A serine in an Asp-Ser-Leu motif, where acyl carrier proteins typically bear their phosphopantetheine arm, marked one edge of the site. The target was an acyl carrier protein from Cellulomonas, and the binder was a 123-residue nanobody.

Target sequence: MTAQDVTRHGPGTGPEEIRAVVLRYLARYVDDVAVLDRERLISDGWLDSLAAIGLVAHLERSFGLEVGDEDLELTNFDSLDAVTALVVRKLAG

Starting nanobody: QVQLQESGGGLVQPGGSLRLSCAASGDFFSIDLTGWYRQAPGHQRELVAVKTRGSATGYTESVKGRFTISRDNARKMVYLQMNSLKPEDTAVYYCNAALDGELFLREENFIYWGQGTQVTVSS

Predicted complex (target, then binder):
Amino acid sequence: MTAQDVTRHGPGTGPEEIRAVVLRYLARYVDDVAVLDRERLISDGWLDSLAAIGLVAHLERSFGLEVGDEDLELTNFDSLDAVTALVVRKLAG
Amino acid sequence: QVQLQESGGGLVQPGGSLRLSCAASGDFFSIDLTGWYRQAPGHQRELVAVKTRGSATGYTESVKGRFTISRDNARKMVYLQMNSLKPEDTAVYYCNAALDGELFLREENFIYWGQGTQVTVSS
Repeated sequence: MTAQDVTRHGPGTGPEEIRAVVLRYLARYVDDVAVLDRERLISDGWLDSLAAIGLVAHLERSFGLEVGDEDLELTNFDSLDAVTALVVRKLAG
Repeated sequence: QVQLQESGGGLVQPGGSLRLSCAASGDFFSIDLTGWYRQAPGHQRELVAVKTRGSATGYTESVKGRFTISRDNARKMVYLQMNSLKPEDTAVYYCNAALDGELFLREENFIYWGQGTQVTVSS
């Protein structure tokens, strides 16, 4: 447990916290957040591949990480869970 | 505040190349998205290319494989390398920048804009 954990209610940036941040961001752009749990963001037309670059910029600012062209794969961006997993991997280093 | 100034436009024959430059002054490091839009006569401005602070890039379909956006943080520069130019690439090209990304990259979120540089592709 780090000094940062002492000042918060639990572990650092865990998968559930990361998912909540990503969900909150994406929820501003859909009518029903259930879409984010069930639909494929890019494959089902909710997010085109060019627009995904805006999401990447948000993730980089929100989590202090860098997403490169090698991370820009459909499997990383086609669901809320996939985006969450990408962030978890990038933060782990 | 960030100020942007484009250069590198000009007249070129079909198949030719140009490199556009965008010099930034001010707080360049606060910018999350940099990009290029273009506007042809009688058309609305369209997004051409966009780049994050990292290495992620995006392009409109008509320029993929021909155009490359890059960012030099040390020099506070953004570039657009344009190869295999076609007459339909003729437009005024604008360098621009946005704070935190918008999911659909809407034009109003690019709050910093240069004055534009003309690119003309004709024989």

All structures and outcomes here came from a predictive model, and none was tested experimentally. Numbering runs sequentially along each chain, without an antibody scheme.

The target offered a hydrophobic helical face (Leu50, Ile53, Val56, Ala57), bordered by Tyr25, Tyr29, Glu60 and Arg61. Initially the nanobody's CDR1 paired Asp32 with Arg61, CDR2 lay along the helix, and CDR3 reached the tyrosines. Each round modified the parent, meaning the best design so far.

In round 1, G54Y in CDR2 improved predicted binding. The glycine had only grazed the target's Glu60 and Glu66, whereas the ring rested against both, probably covering their aliphatic stems. The binder's Ser55 settled onto Gly68 and Asp69, although hydrogen bonds to Glu60, Asp69 and His58 were lost. This design became the parent.

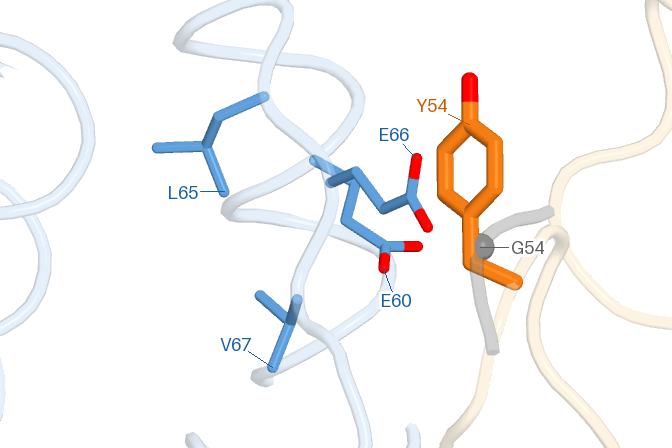
G54Y beside Glu60 and Glu66, with the old side chain gray, the new one orange and target residues blue. Only one of the repeated predictions is pictured each time, with dashes for its possible hydrogen bonds; only those that persist from model to model count as bonds in the text.

Round 2 tried L33F in CDR1, and computed binding went down sharply. Leucine had sat against the target's Ala57, but phenylalanine yielded no reliable docking arrangement. The ring may have been too bulky so close to the helix.

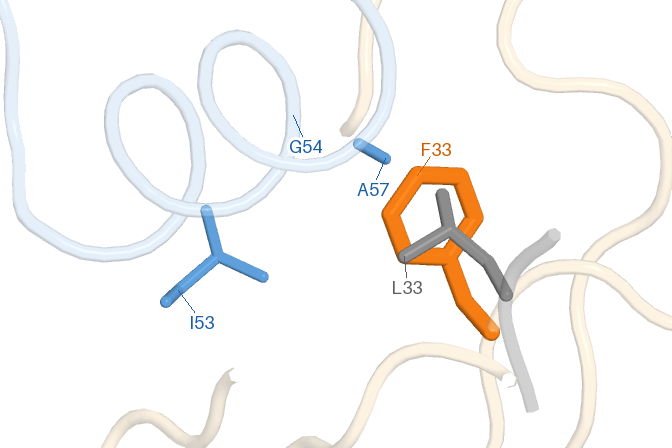
L33F near the target's Ile53, Gly54 and Ala57.

Y54F, in round 3, left predicted binding essentially unchanged. Phenylalanine lay against the same two target glutamates, suggesting that the ring mattered and the hydroxyl added little. The parent kept its tyrosine.

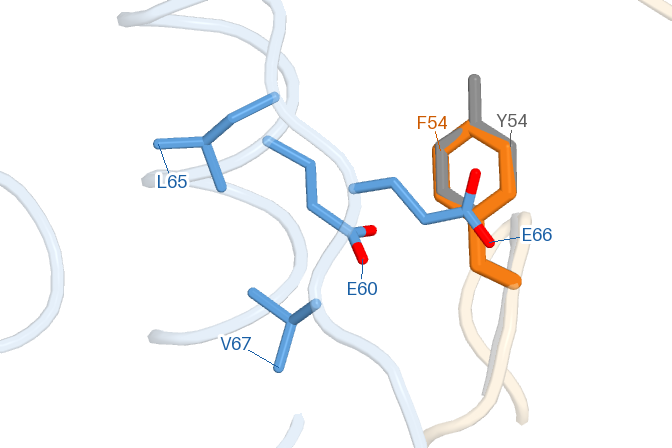
Y54F beside the target's Glu60 and Glu66.

The round 4 substitution, A56S in CDR2, was predicted to destabilize the complex. Alanine had touched the target's Val56 and Leu72. Serine kept Leu72 and hydrogen-bonded to the Val67 backbone, but it gave up Val56, and the binder's Ser55 came away from Gly68 and Asp69. The new bond apparently could not repay those losses.

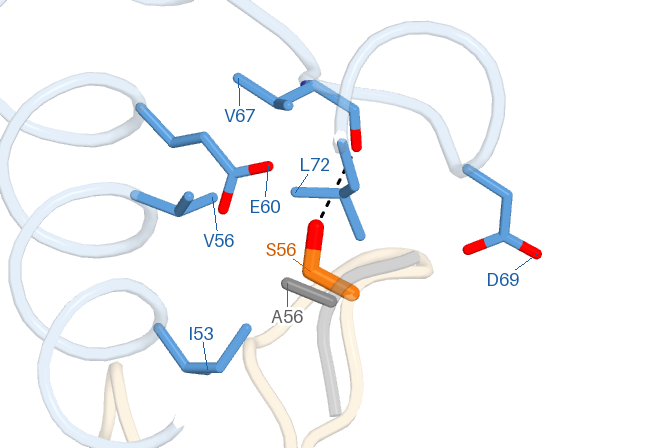
A56S among the target's Val56, Val67 and Leu72.

With F104N in CDR3, round 5 made no real difference to computed binding. Phenylalanine had leaned on the target's Arg28, while asparagine merely brushed Arg28 and Tyr29. That ring contact seemed dispensable, but the parent stayed.

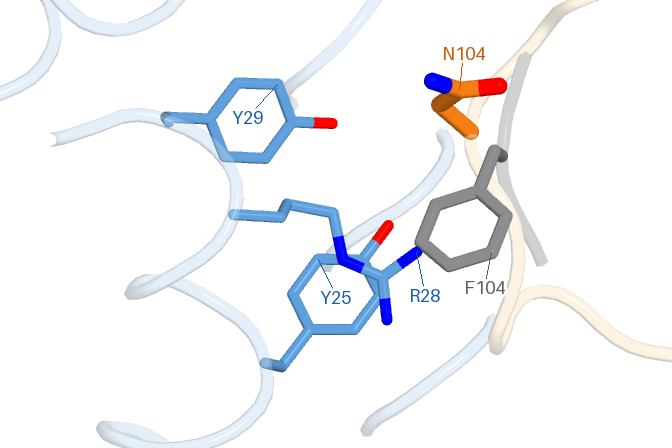
F104N near the target's Tyr25, Arg28 and Tyr29.

Round 6 combined G58I in CDR2 with N109Y in CDR3, and computed binding went up. Where glycine had scarcely reached the target, isoleucine covered Ser49, Leu50 and Ile53. Asn109 had had no consistent partner, whereas tyrosine met the target's Leu50 and Ala51 and hydrogen-bonded to Tyr29. The binder's Leu33 and Thr52 also gained Ile53, though Leu105 left Leu50. Fuller burial of the hydrophobic face was a plausible cause, but neither substitution could be credited alone. Both were carried forward.

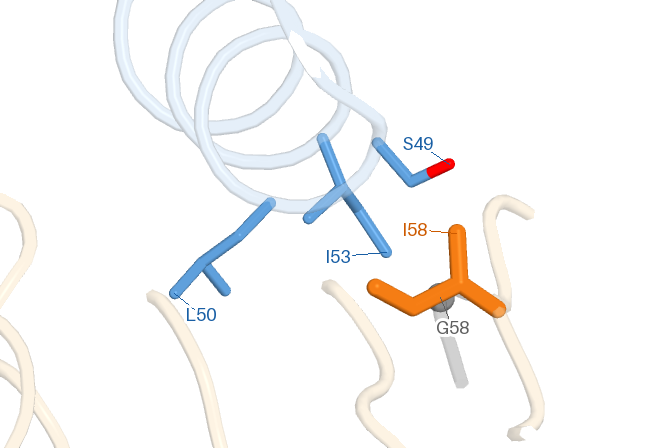
G58I against the target's Ser49, Leu50 and Ile53.

Predicted binding held level in round 7 with L103F in CDR3. The leucine by then lay on the target's Ala57 and His58, as did the phenylalanine, which lacked its backbone hydrogen bond to Tyr29. The binder's Asp100 traded a hydrogen bond with His58 for a salt bridge with Arg61. Either hydrophobic side chain seemed to serve, and leucine remained.

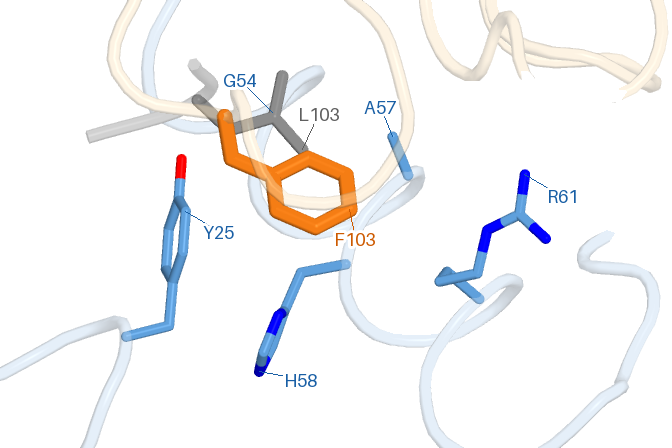
L103F beside the target's Ala57 and His58.

Round 8 introduced L99R in CDR3, with no appreciable effect on predicted binding. Neither side chain made lasting contact with the target, so the added charge had no evident partner. It was not kept.

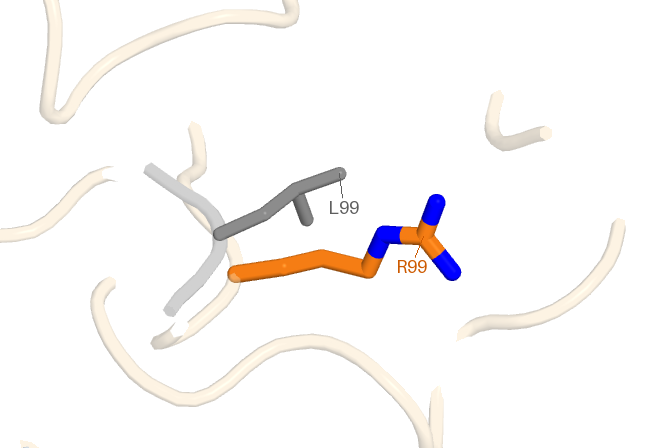
L99R, with no target residue close enough to be drawn.

Y109F left computed binding about where it was in round 9. Removing the hydroxyl cost the hydrogen bond to the target's Tyr29, but the ring stayed on Leu50 and touched Gly54 in place of Ala51. The bond therefore looked optional, although the parent retained tyrosine.

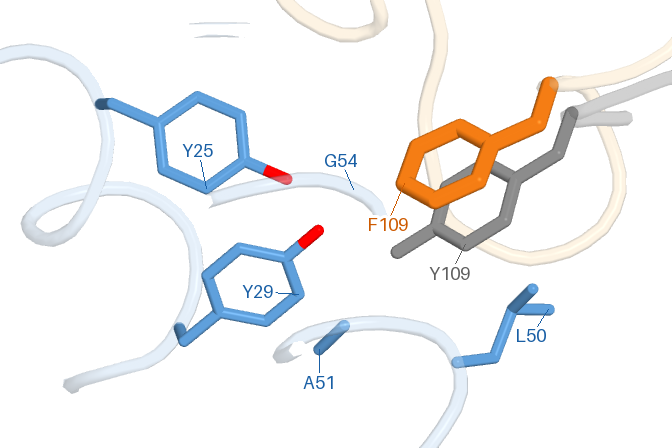
Y109F near the target's Tyr29, Leu50 and Gly54.

In round 10, Y54D greatly reduced predicted binding. The ring's contacts with the target's Glu60 and Glu66 gave way to a complex that could not be modelled with confidence. Aspartate probably suffered both from losing the ring and from bringing negative charge toward two carboxylates.

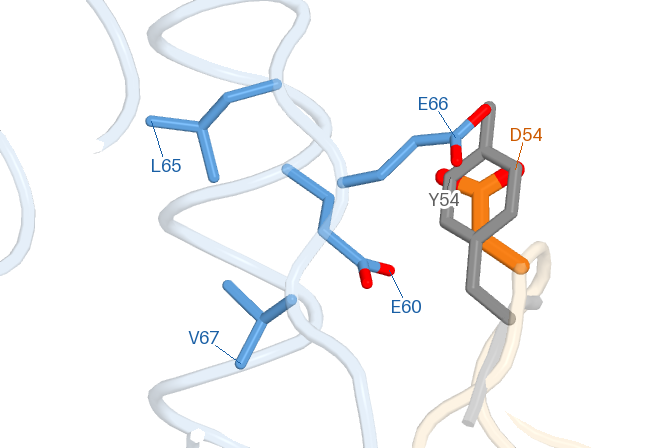
Y54D beside the target's Glu60 and Glu66.

R53S in CDR2, tested in round 11, was predicted to destabilize the complex severely. The arginine had stood near the target's Arg61, an apparently unfavorable pairing, and serine made no steady contact. However, the binder's Ser55 lost Gly68 and Asp69, and Ala56 lost Val56. Arginine may have supported the loop's shape, though its own contacts did not explain the result.

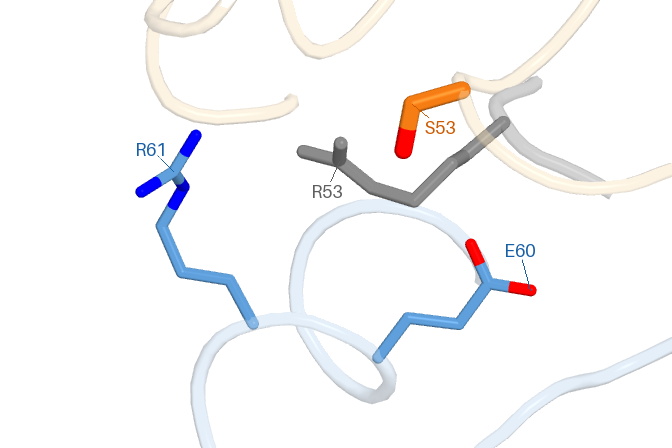
R53S near the target's Glu60 and Arg61.

Round 12 brought Y54K, and computed binding fell steeply. Lysine still lay against the target's Glu60 and Glu66, but formed no salt bridge. The binder's Ser55 gained a hydrogen bond to Glu66 while leaving Gly68 and Asp69, and Asp32 no longer nestled against Arg61. With both charges faring poorly, this position appeared to need a ring.

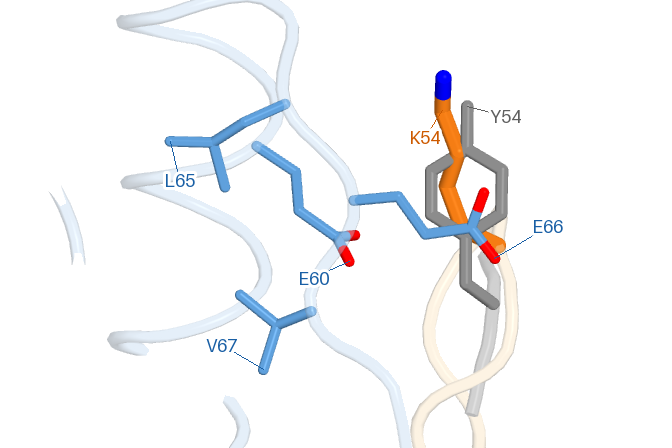
Y54K beside the target's Glu60 and Glu66.

Together, T52E and Y54N in CDR2 strongly reduced predicted binding in round 13. Threonine had touched the target's Ile53, Val56 and Ala57, and tyrosine the glutamates, but the new pair gave no trustworthy binding mode. A carboxylate on the hydrophobic face, the missing ring, or both could have been responsible.

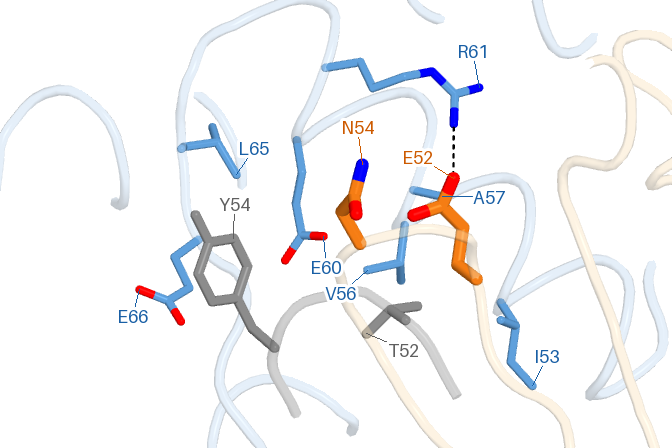
T52E and Y54N near the target's Ile53, Val56, Ala57, Glu60 and Glu66.

Round 14 paired L33V with D100E in CDR3, and computed binding dropped a long way. Valine hardly reached the target's Ile53 and Ala57, both of which leucine had covered. Glutamate formed a salt bridge with Arg61 but lacked aspartate's hydrogen bond to His58. The binder's Val50 and Ala56 also lost Ile53. Loosened hydrophobic packing was a reasonable suspect, though the two substitutions were not separated.

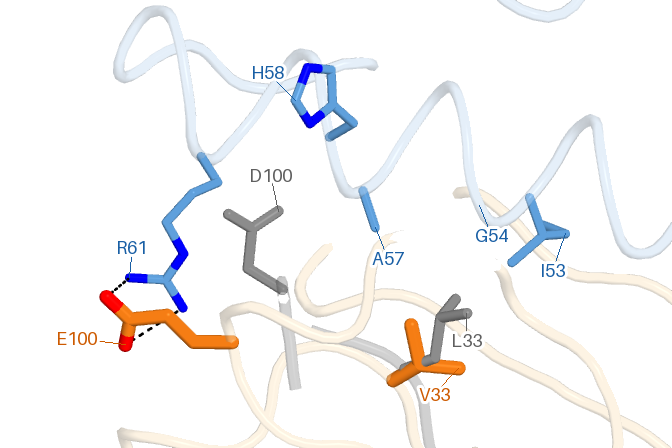
L33V and D100E near the target's Ile53, Ala57, His58 and Arg61.

L33F returned on the current parent in round 15 and again greatly reduced predicted binding. Leucine's contacts with the target's Ile53 and Ala57 were replaced by no credible arrangement, reinforcing the inference that a ring did not fit there.

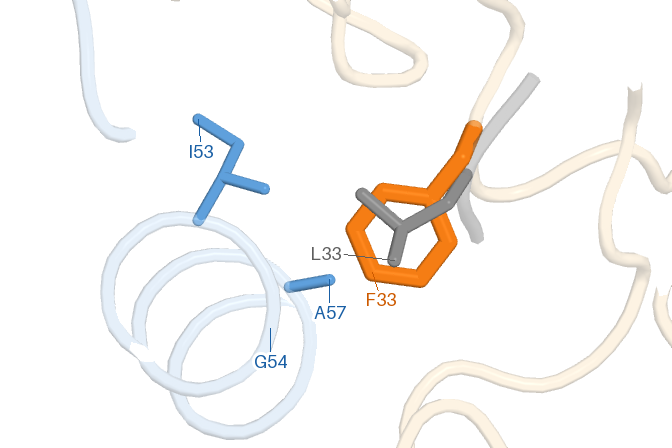
L33F near the target's Ile53 and Ala57.

In round 16, T52A was predicted to stabilize the complex. Threonine had contacted the target's Ile53, Val56 and Ala57, while alanine kept only Ile53, and the binder's Asp100 lost its hydrogen bond to His58. The contacts offered no clear explanation, although removing a partly buried hydroxyl might have helped. This became the parent.

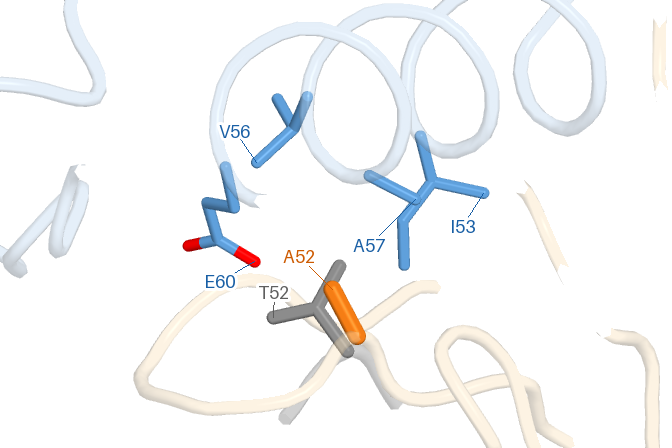
T52A beside the target's Ile53, Val56 and Ala57.

Round 17 joined I58G with G101P in CDR3, and computed binding went down. Glycine surrendered the target's Ser49 and Leu50 and only skimmed Ile53. Proline met Ala57 and His58, where Gly101 had just brushed Arg61. The nanobody shifted, taking its Leu33 and Ala52 off Ile53. Either the lost isoleucine or a stiffer CDR3 could have contributed.

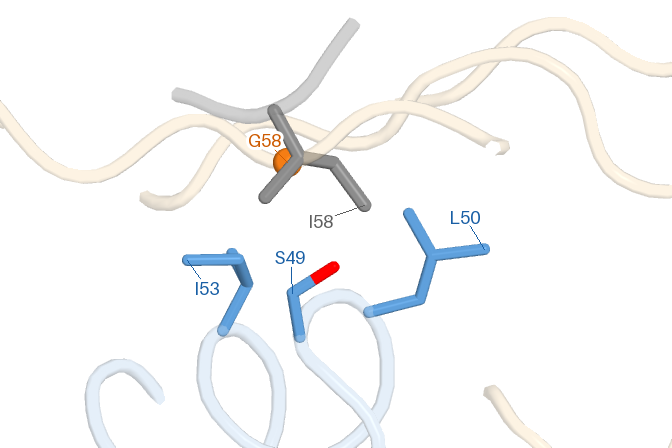
I58G near the target's Ser49, Leu50 and Ile53.

The best design was therefore that of round 16, carrying T52A, G54Y, G58I and N109Y. Its interface was modelled confidently, and its predicted binding was much improved over the start.

Final nanobody: QVQLQESGGGLVQPGGSLRLSCAASGDFFSIDLTGWYRQAPGHQRELVAVKARYSATIYTESVKGRFTISRDNARKMVYLQMNSLKPEDTAVYYCNAALDGELFLREEYFIYWGQGTQVTVSS

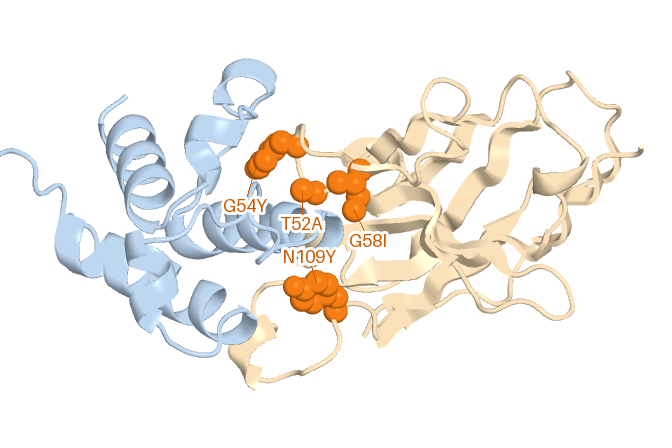
The final complex, with the target pale blue, the binder pale orange and side chains differing from the start as orange spheres.

Overall, the predictions favored closely fitted hydrophobic cover for the target's Leu50 and Ile53. The binder's Leu33, Val50, Ala52, Ala56 and Ile58 surrounded Ile53, while Tyr109 and Phe110 joined in over Leu50. The preferred side chains were leucine at 33 and alanine at 52 and 56. Isoleucine at 58 with a ring at 109 was favored as a pair. At the rim, binder position 54 called for an aromatic ring against Glu60 and Glu66, with Ser55 on Gly68 and Asp69, Asp32 paired with Arg61, and Arg53 retained despite its charge. Positions 99, 103 and 104 tolerated the substitutions tried.

The predictions argued against a ring at 33, either charge at 54, and serine at 53 or 56. They also gave no support to trading snug packing for an extra hydrogen bond or salt bridge.